# Antibody edits against a putative bacteriophage related protein

Target, a putative bacteriophage related protein from Lactobacillaceae: MEPIFALKWLKLLVSENKFLLVKRKASHASPVTKEMVKLIVNDLSMKDFVKSEKDRDFPNEYVWIYETTFRIKYYIKFKFINKGQEILFISFHEALY

Starting antibody Fv, with heavy (HC) and light (LC) chains each numbered sequentially: VH: QVQLVQSGAEVKKPGASVKVSCKAFGYTFTDSSIHWVRQAPGQGLEWVGWIAGFMPVANYAQKFQGRVTMTRDTSISTAYMELSRLRSDDTAVYYCARPGGYYASMDIWGQGTMVTVSS VL: DIQMTQSPSSVSASVGDRVTIACRASESIDSDLNWYQQRPGKAPQLLIYAASRLESGVPSRFSGSGSGTDFTLTINSLQPEDFATYYCQQSDDLPRTFGGGTKLEIK

Modelled complex:
Amino acid sequence: MEPIFALKWLKLLVSENKFLLVKRKASHASPVTKEMVKLIVNDLSMKDFVKSEKDRDFPNEYVWIYETTFRIKYYIKFKFINKGQEILFISFHEALY
Amino acid sequence: QVQLVQSGAEVKKPGASVKVSCKAFGYTFTDSSIHWVRQAPGQGLEWVGWIAGFMPVANYAQKFQGRVTMTRDTSISTAYMELSRLRSDDTAVYYCARPGGYYASMDIWGQGTMVTVSS
Amino acid sequence: DIQMTQSPSSVSASVGDRVTIACRASESIDSDLNWYQQRPGKAPQLLIYAASRLESGVPSRFSGSGSGTDFTLTINSLQPEDFATYYCQQSDDLPRTFGGGTKLEIK
């Protein structure tokens, strides 16, 4: 899947509330709300694309990585799940670098 | 200006099928989805299903599973809902609607298509 | 499926009155709650999205509140054009589900 098509599909699924956030034990990051996810994803463009790579734990699956500034810098990593009909945000937090 | 324009009223016999069209104007069809909602005479609103504009991905309410098929033709910015094995209790106005922005609300509605199922 | 319970099913009121309509979800839907107005013979129109946000062009006499499971639509200073049926709808999950509607009639 080309990065531009993956971004378009991400935006559509997020707008339909078809996404999940992985909860992390990180103590340094503020919780990202569903509303913040929607606002930030709506503002994403291909200039924010970092890379796609194979998932460490599922080598036939790809993860997609974005970095964007929405008041602060965010690191975003996601994958498609449920036969491409849902988004799993593996990471969605302030970028600390 | 953004609008959704639906095909005209239909009269069908029990056991037949109906295919309702919904043509989009004033926005990029593939950037959004189309939802289908029906309303029987004197009754409330009932969600039938949803189809993505960008990909042939659809979800249907359980009661319509196996009887409804949603498709689209992106070349003419048109969504379709086909309902088969019609019964008299399928008599309703069928609406298409587009979600607005990032809040999953239906901000633009078609004018509705009356489908009457009678012997 | 998320069940939406709307009350009352009908209300009779006078121009200038304040009306409240309640909507309850069977499980938490955060703020993913929309309100629609439907005038007789017309398609529904969006009034409120995200529980409390007014759609563009909607008069400020309309307001929404609530989160989680309990939501309210309020109409302050009722006008003649407000006689319609009102529906809540959750957009947290698929299938989308609607409340049963509240018919607002003039006294």

Binding has not been measured; every structure and outcome here is a computed prediction.

## The heavy-chain loops

Problem: In the starting design, the first incumbent, HC Phe54 in CDR-H2 rests against target Phe5, Lys8 and Trp9. Gain, loss or no change from HC Phe54His?

Solution: A large predicted loss. The design has no reliable placement on the target. Histidine keeps a ring but is more polar, which probably suits this largely hydrophobic helical patch poorly.

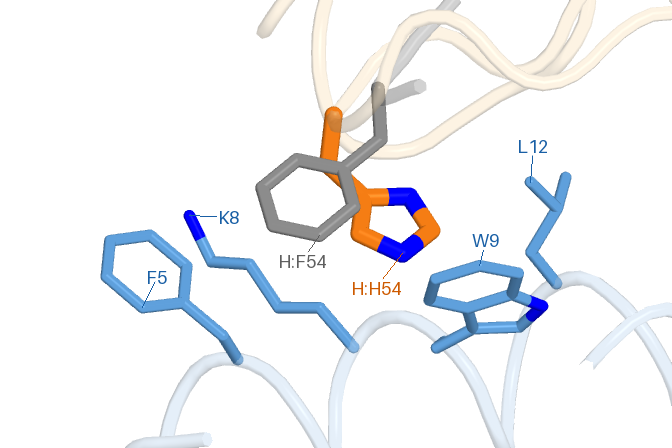
HC Phe54His, with the old side chain gray, the new one orange, and target Phe5, Lys8, Trp9 and Leu12 blue. In every panel, a dashed line is a polar contact in that particular model; the text counts only contacts that most of the models share.

Problem: HC Tyr102 in CDR-H3 lies against target Lys38, Leu39 and Asn42. Is HC Tyr102His a good idea or a bad idea for binding?

Solution: A bad idea; predicted binding drops sharply. The modelled complex is too uncertain to show why, though a polar imidazole may be costly to bury here.

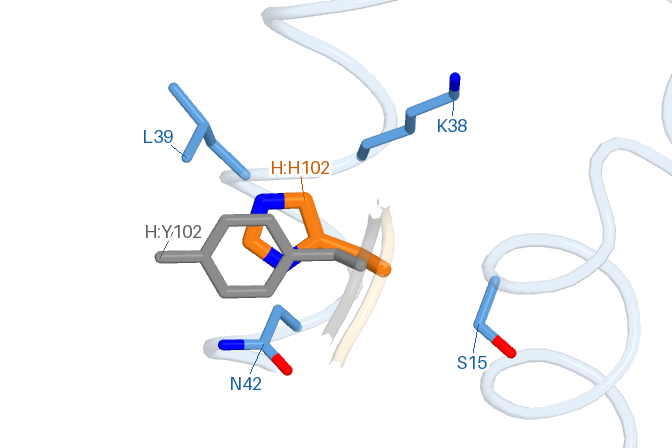
HC Tyr102His beside target Ser15, Lys38, Leu39 and Asn42.

Problem: HC Asn59 in CDR-H2 hydrogen-bonds to target Gln85. How should HC Asn59Leu rank against the incumbent?

Solution: Far below it in predicted binding, with no dependable docking. Leucine is similar in size, but its side chain cannot hydrogen-bond, so it likely leaves a polar partner unsatisfied.

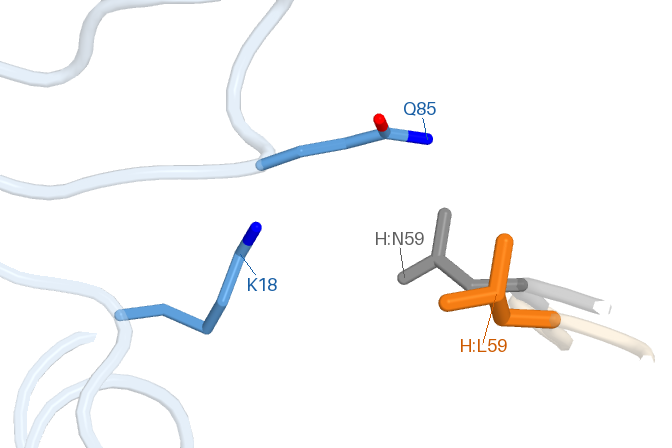
HC Asn59Leu with target Lys18 and Gln85.

Problem: HC His35 in CDR-H1 hydrogen-bonds to target Glu16. Gain, loss or no change from HC His35Tyr?

Solution: A large computed loss, and the antibody's position becomes uncertain. Several binder side chains converge on that glutamate, and the longer tyrosine probably crowds them.

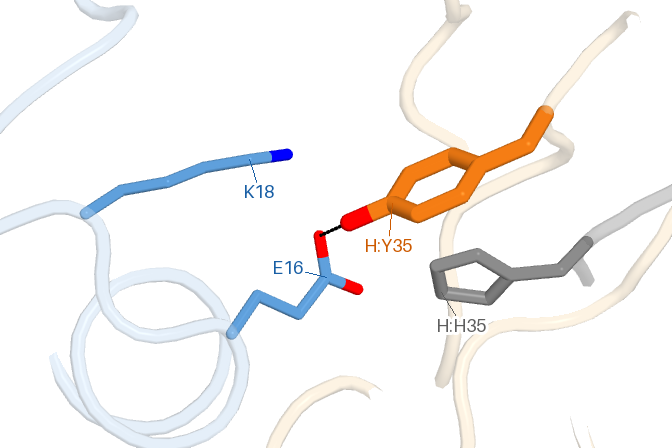
HC His35Tyr near target Glu16 and Lys18.

Problem: HC Phe54 covers target Phe5, Lys8 and Trp9, while HC Ala104 in CDR-H3 touches target Glu16. Is HC Phe54Val + HC Ala104Asp a good idea or a bad one?

Solution: A bad one; expected affinity falls steeply, and no trustworthy complex emerges. Valine may be too short for its patch, and aspartate may repel the glutamate, but their effects cannot be separated.

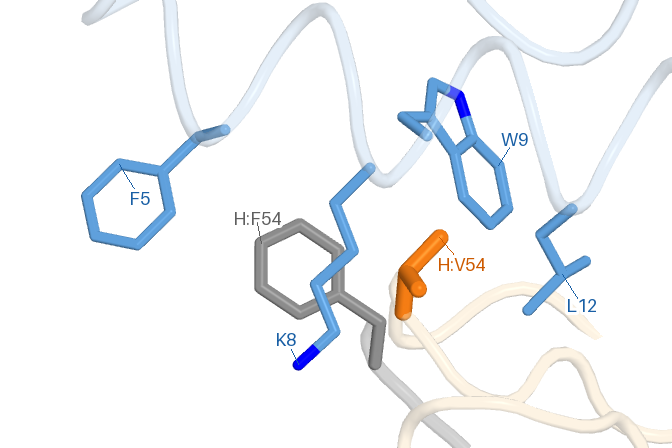
HC Phe54Val, laid onto the earlier design's pose, with target Phe5, Lys8, Trp9 and Leu12.

Problem: HC Met55 in CDR-H2 contacts target Trp9, and HC Tyr103 in CDR-H3 both touches and hydrogen-bonds to target Glu35. Where should HC Met55His + HC Tyr103Lys rank?

Solution: Far below the incumbent in modelled binding. Lysine could in principle pair with the glutamate, but no credible bound arrangement appears. Losing the hydrophobic methionine, the tyrosine's fit or both may be responsible.

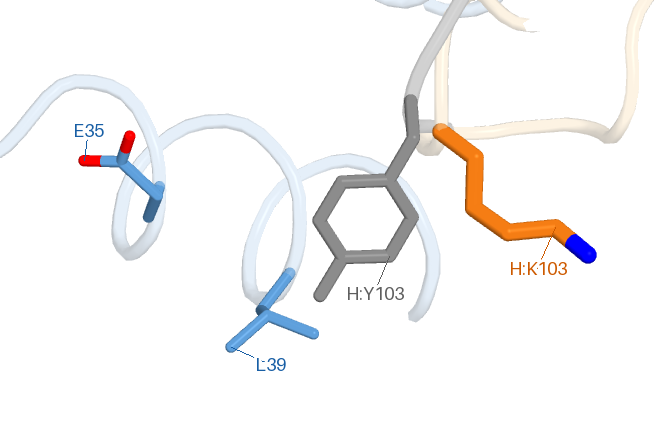
HC Tyr103Lys beside target Glu35 and Leu39.

Problem: HC Gly53 in CDR-H2 only grazes target Leu12. Gain, loss or no change from HC Gly53Tyr?

Solution: A predicted loss. The new ring finds no lasting partner, and HC Tyr103 stops packing against target Glu35. Glycine may permit a loop shape that tyrosine disturbs.

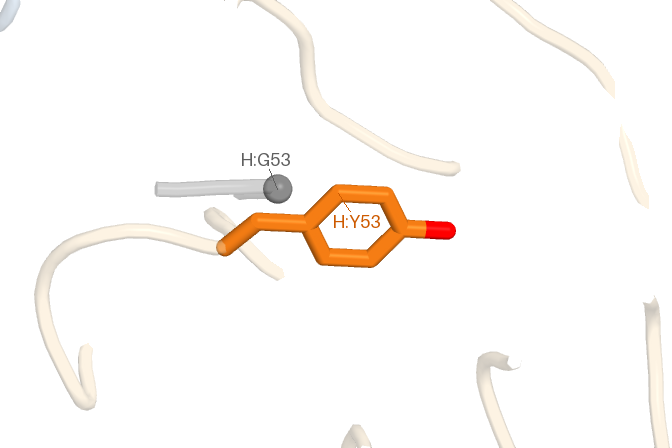
HC Gly53Tyr, with no target residue close enough to be drawn.

Problem: HC Pro99 in CDR-H3 makes only glancing contact with target Glu16. Is HC Pro99Thr a good idea or a bad idea?

Solution: A good idea; predicted affinity rises greatly, and this design becomes the incumbent. Threonine sits against the glutamate and hydrogen-bonds to it. HC Tyr102 also gains a hydrogen bond to target Asn42, and HC Tyr103 reaches target Lys38. Proline has no hydrogen-bond donor, so supplying one to the carboxylate likely explains much of the gain.

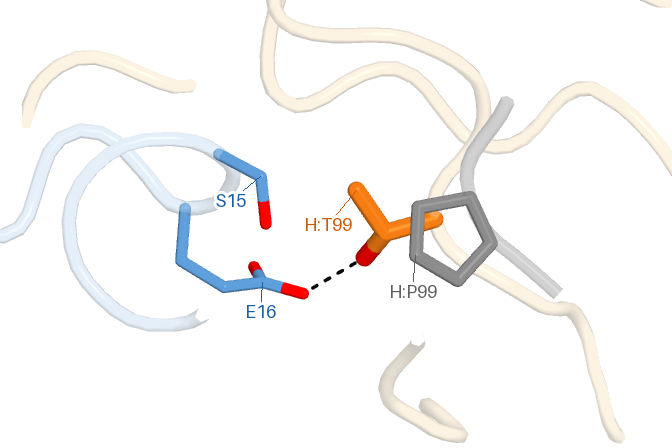
HC Pro99Thr with target Ser15 and Glu16.

## CDR-H2 and CDR-L3

Problem: HC Val57 touches target Trp9 and Gln85. LC Arg96 forms a salt bridge with target Glu16 and hydrogen-bonds to its backbone. How should HC Val57Ser + LC Arg96Asn rank against the incumbent?

Solution: Far below it in computed binding, with no settled placement. Serine offers less hydrophobic surface, and asparagine lacks arginine's charge and reach. Either could account for the drop.

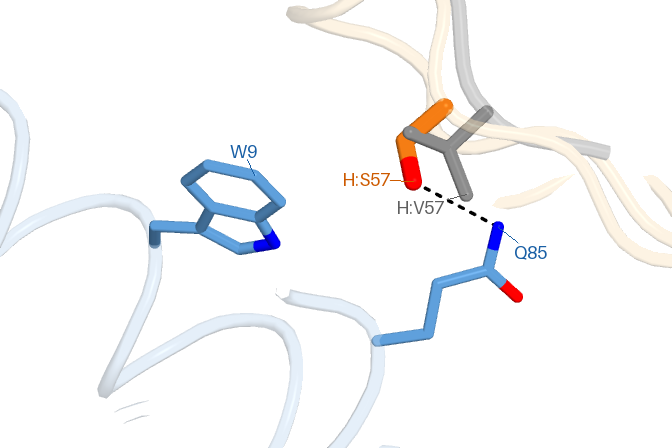
HC Val57Ser beside target Trp9 and Gln85.

Problem: HC Phe54 meets target Phe5, Lys8 and Trp9, and LC Leu94 leans on target Lys18. Gain, loss or no change from HC Phe54Leu + LC Leu94Phe?

Solution: A predicted gain, so both edits join HC Pro99Thr in the incumbent. Each new residue keeps its predecessor's partners. However, target Lys8 loses its hydrogen bond with HC Thr30 and its salt bridge with HC Asp31, and HC Tyr103 leaves target Lys38. A better nonpolar fit may outweigh these losses, though neither edit can be credited alone.

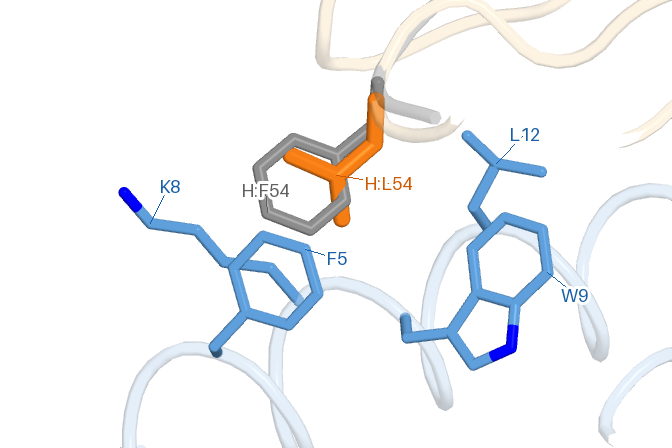
HC Phe54Leu against target Phe5, Lys8, Trp9 and Leu12.

Problem: HC Leu54 now covers target Phe5, Lys8 and Trp9, and LC Phe94 lies along target Lys18. Is HC Leu54Phe + LC Phe94Glu a good idea or a bad one?

Solution: A bad one; modelled binding drops. The new glutamate forms a salt bridge with target Lys18 and the three contacts just lost return, while HC Met55 parts from target Phe5. Exposed charge pairs compete with water, so they may be worth less than the packing surrendered.

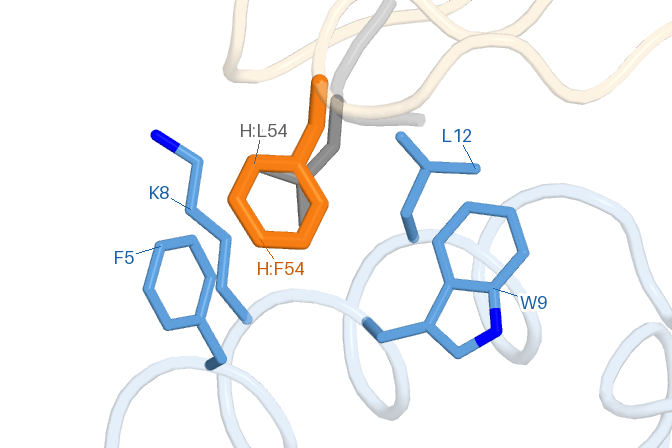
HC Leu54Phe with target Phe5, Lys8, Trp9 and Leu12.

## CDR-H3 and the helix around target Lys38

Problem: In the incumbent, HC Tyr102 contacts target Lys38 and Asn42. Where should HC Tyr102Ala rank?

Solution: About level in predicted binding, and the incumbent stays. Alanine touches the same two residues, suggesting that the ring adds little here. The earlier histidine result, obtained on the starting design, therefore seems unlikely to reflect smaller size alone.

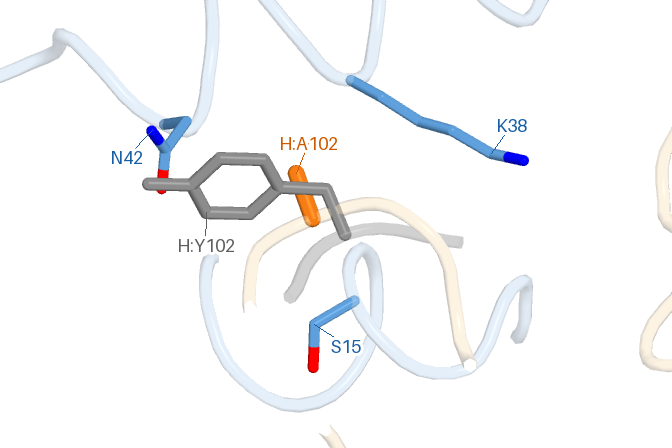
HC Tyr102Ala near target Ser15, Lys38 and Asn42.

Problem: HC Tyr102 thus remains against target Lys38 and Asn42. Gain, loss or no change from HC Tyr102Ile?

Solution: A computed gain, and the edit is carried forward. Isoleucine keeps both partners, adds target Leu39 and makes a backbone hydrogen bond to target Lys38. That lysine regains contact with HC Tyr103 but loses its salt bridge with LC Asp32. A branched hydrophobic side chain probably fits this helix better than a ring or a lone methyl group.

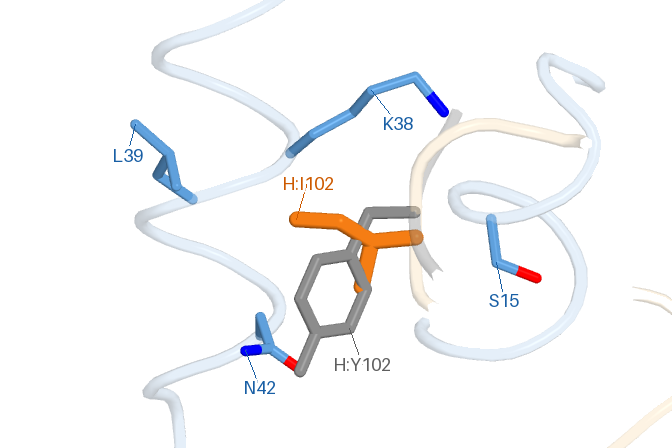
HC Tyr102Ile beside target Ser15, Lys38, Leu39 and Asn42.

## Around target Glu16 and the flanking patches

Problem: In CDR-L3, LC Ser91 makes a backbone hydrogen bond to target Asn17, and LC Phe94 touches target Glu16 and Lys18. Is LC Ser91His + LC Phe94Glu a good idea or a bad idea?

Solution: A bad idea; expected binding weakens. The backbone bond survives, the new glutamate pairs with target Lys18, and packing is added at target Leu12 and Ser15. Yet target Glu16 loses its hydrogen bond with HC Trp50 and its packing with HC Thr99, and HC Ile102 no longer packs against target Lys38. Disturbing the surroundings of target Glu16 is a plausible cause, and either edit could contribute.

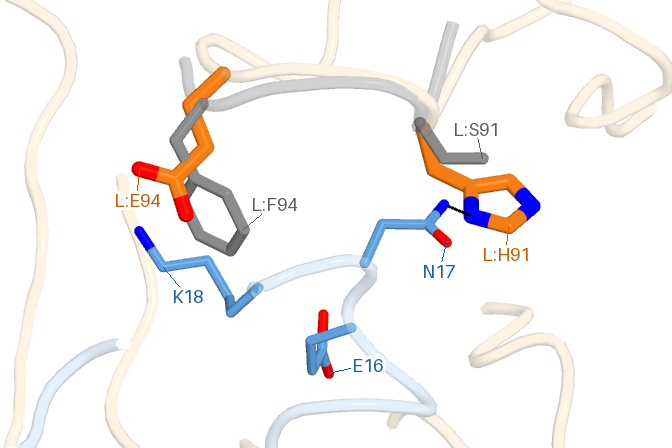
LC Ser91His + LC Phe94Glu with target Glu16, Asn17 and Lys18.

Problem: HC His35 hydrogen-bonds to target Glu16. HC Ile102 touches target Lys38, Leu39 and Asn42, with a backbone bond to the lysine. How should HC His35Asn + HC Ile102Arg rank against the incumbent?

Solution: Below it in predicted binding. Arginine preserves the isoleucine's contacts, but asparagine has no consistent target partner. HC Tyr103 slips off target Lys38, while HC Trp50 meets target Leu12 and LC Asp93 pairs with target Lys18. Asparagine may be too short to reach the glutamate, or arginine's charge may be unwelcome beside target Lys38.

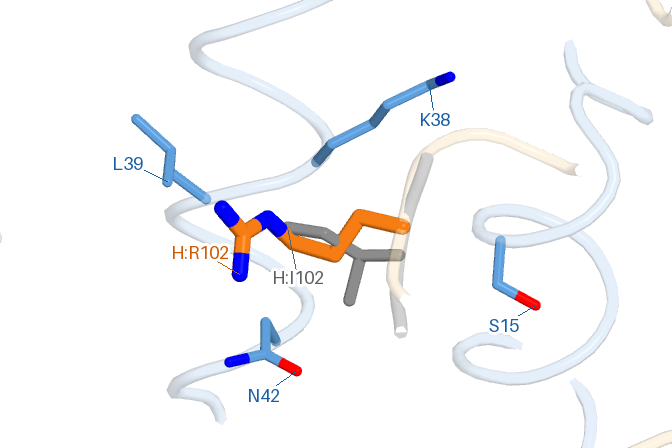
HC Ile102Arg near target Ser15, Lys38, Leu39 and Asn42.

Problem: HC Leu54 rests on target Phe5, Lys8 and Trp9, and LC Ser91 bonds through its backbone to target Asn17. Gain, loss or no change from HC Leu54Tyr + LC Ser91Gln?

Solution: A modelled loss. Both positions keep their contacts, target Lys8 recovers its links to HC Thr30 and HC Asp31, and HC Ala104 settles against target Ser15. Packing disappears between HC Met55 and target Phe5, HC Thr99 and target Glu16, and HC Tyr103 and target Glu35. One or both larger side chains may shift the loops out of their close fit.

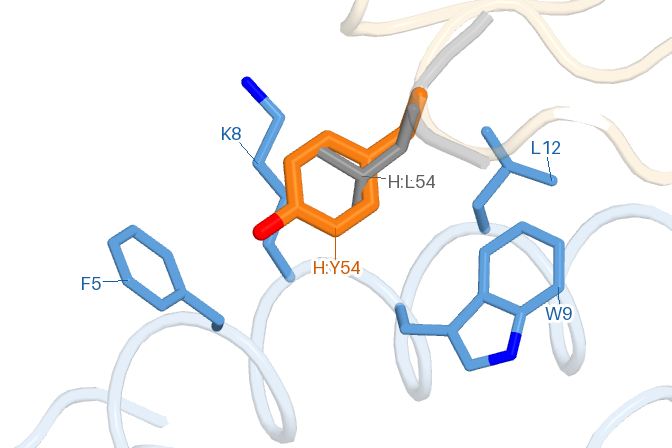
HC Leu54Tyr with target Phe5, Lys8, Trp9 and Leu12.

## The whole interface

The best design carries HC Phe54Leu + HC Pro99Thr + HC Tyr102Ile + LC Leu94Phe. It ranks far above the start in predicted binding, and its interface is modelled with confidence.

Its sequence: VH: QVQLVQSGAEVKKPGASVKVSCKAFGYTFTDSSIHWVRQAPGQGLEWVGWIAGLMPVANYAQKFQGRVTMTRDTSISTAYMELSRLRSDDTAVYYCARTGGIYASMDIWGQGTMVTVSS VL: DIQMTQSPSSVSASVGDRVTIACRASESIDSDLNWYQQRPGKAPQLLIYAASRLESGVPSRFSGSGSGTDFTLTINSLQPEDFATYYCQQSDDFPRTFGGGTKLEIK

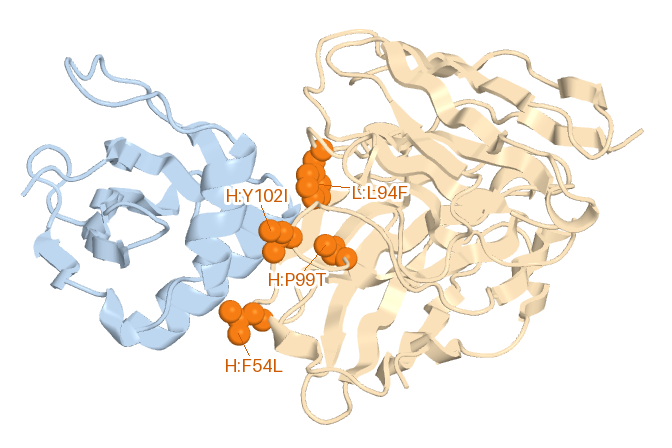
The whole final complex, with the target pale blue, the binder pale orange and side chains that differ from the start as orange spheres.

The predictions favor a binder that surrounds target Glu16 with hydrogen-bond donors and a positive charge, supplied here by HC Ser33, HC His35, HC Trp50, HC Thr99 and LC Arg96.

On the flanks, they favor hydrophobic side chains: HC Ala52, HC Leu54, HC Met55 and HC Val57 around target Trp9, HC Ile102 against target Lys38, Leu39 and Asn42, and LC Phe94 along target Lys18. The support for HC Leu54 and LC Phe94 comes only from paired edits. Polar contacts complete the interface, with the amide of HC Asn59 at target Gln85, HC Tyr103 and LC Arg53 at target Glu35, and LC Asp30, LC Asp32 and LC Asp92 at target Lys34.

The predictions disfavor histidine at HC 54 or HC 102, tyrosine at HC 35 or HC 53, and leucine at HC 59. Paired edits also argue against removing partners of target Glu16, putting an acid beside it, or trading the ring at LC 94 for glutamate. Against this target, an added salt bridge does not by itself mean stronger predicted binding.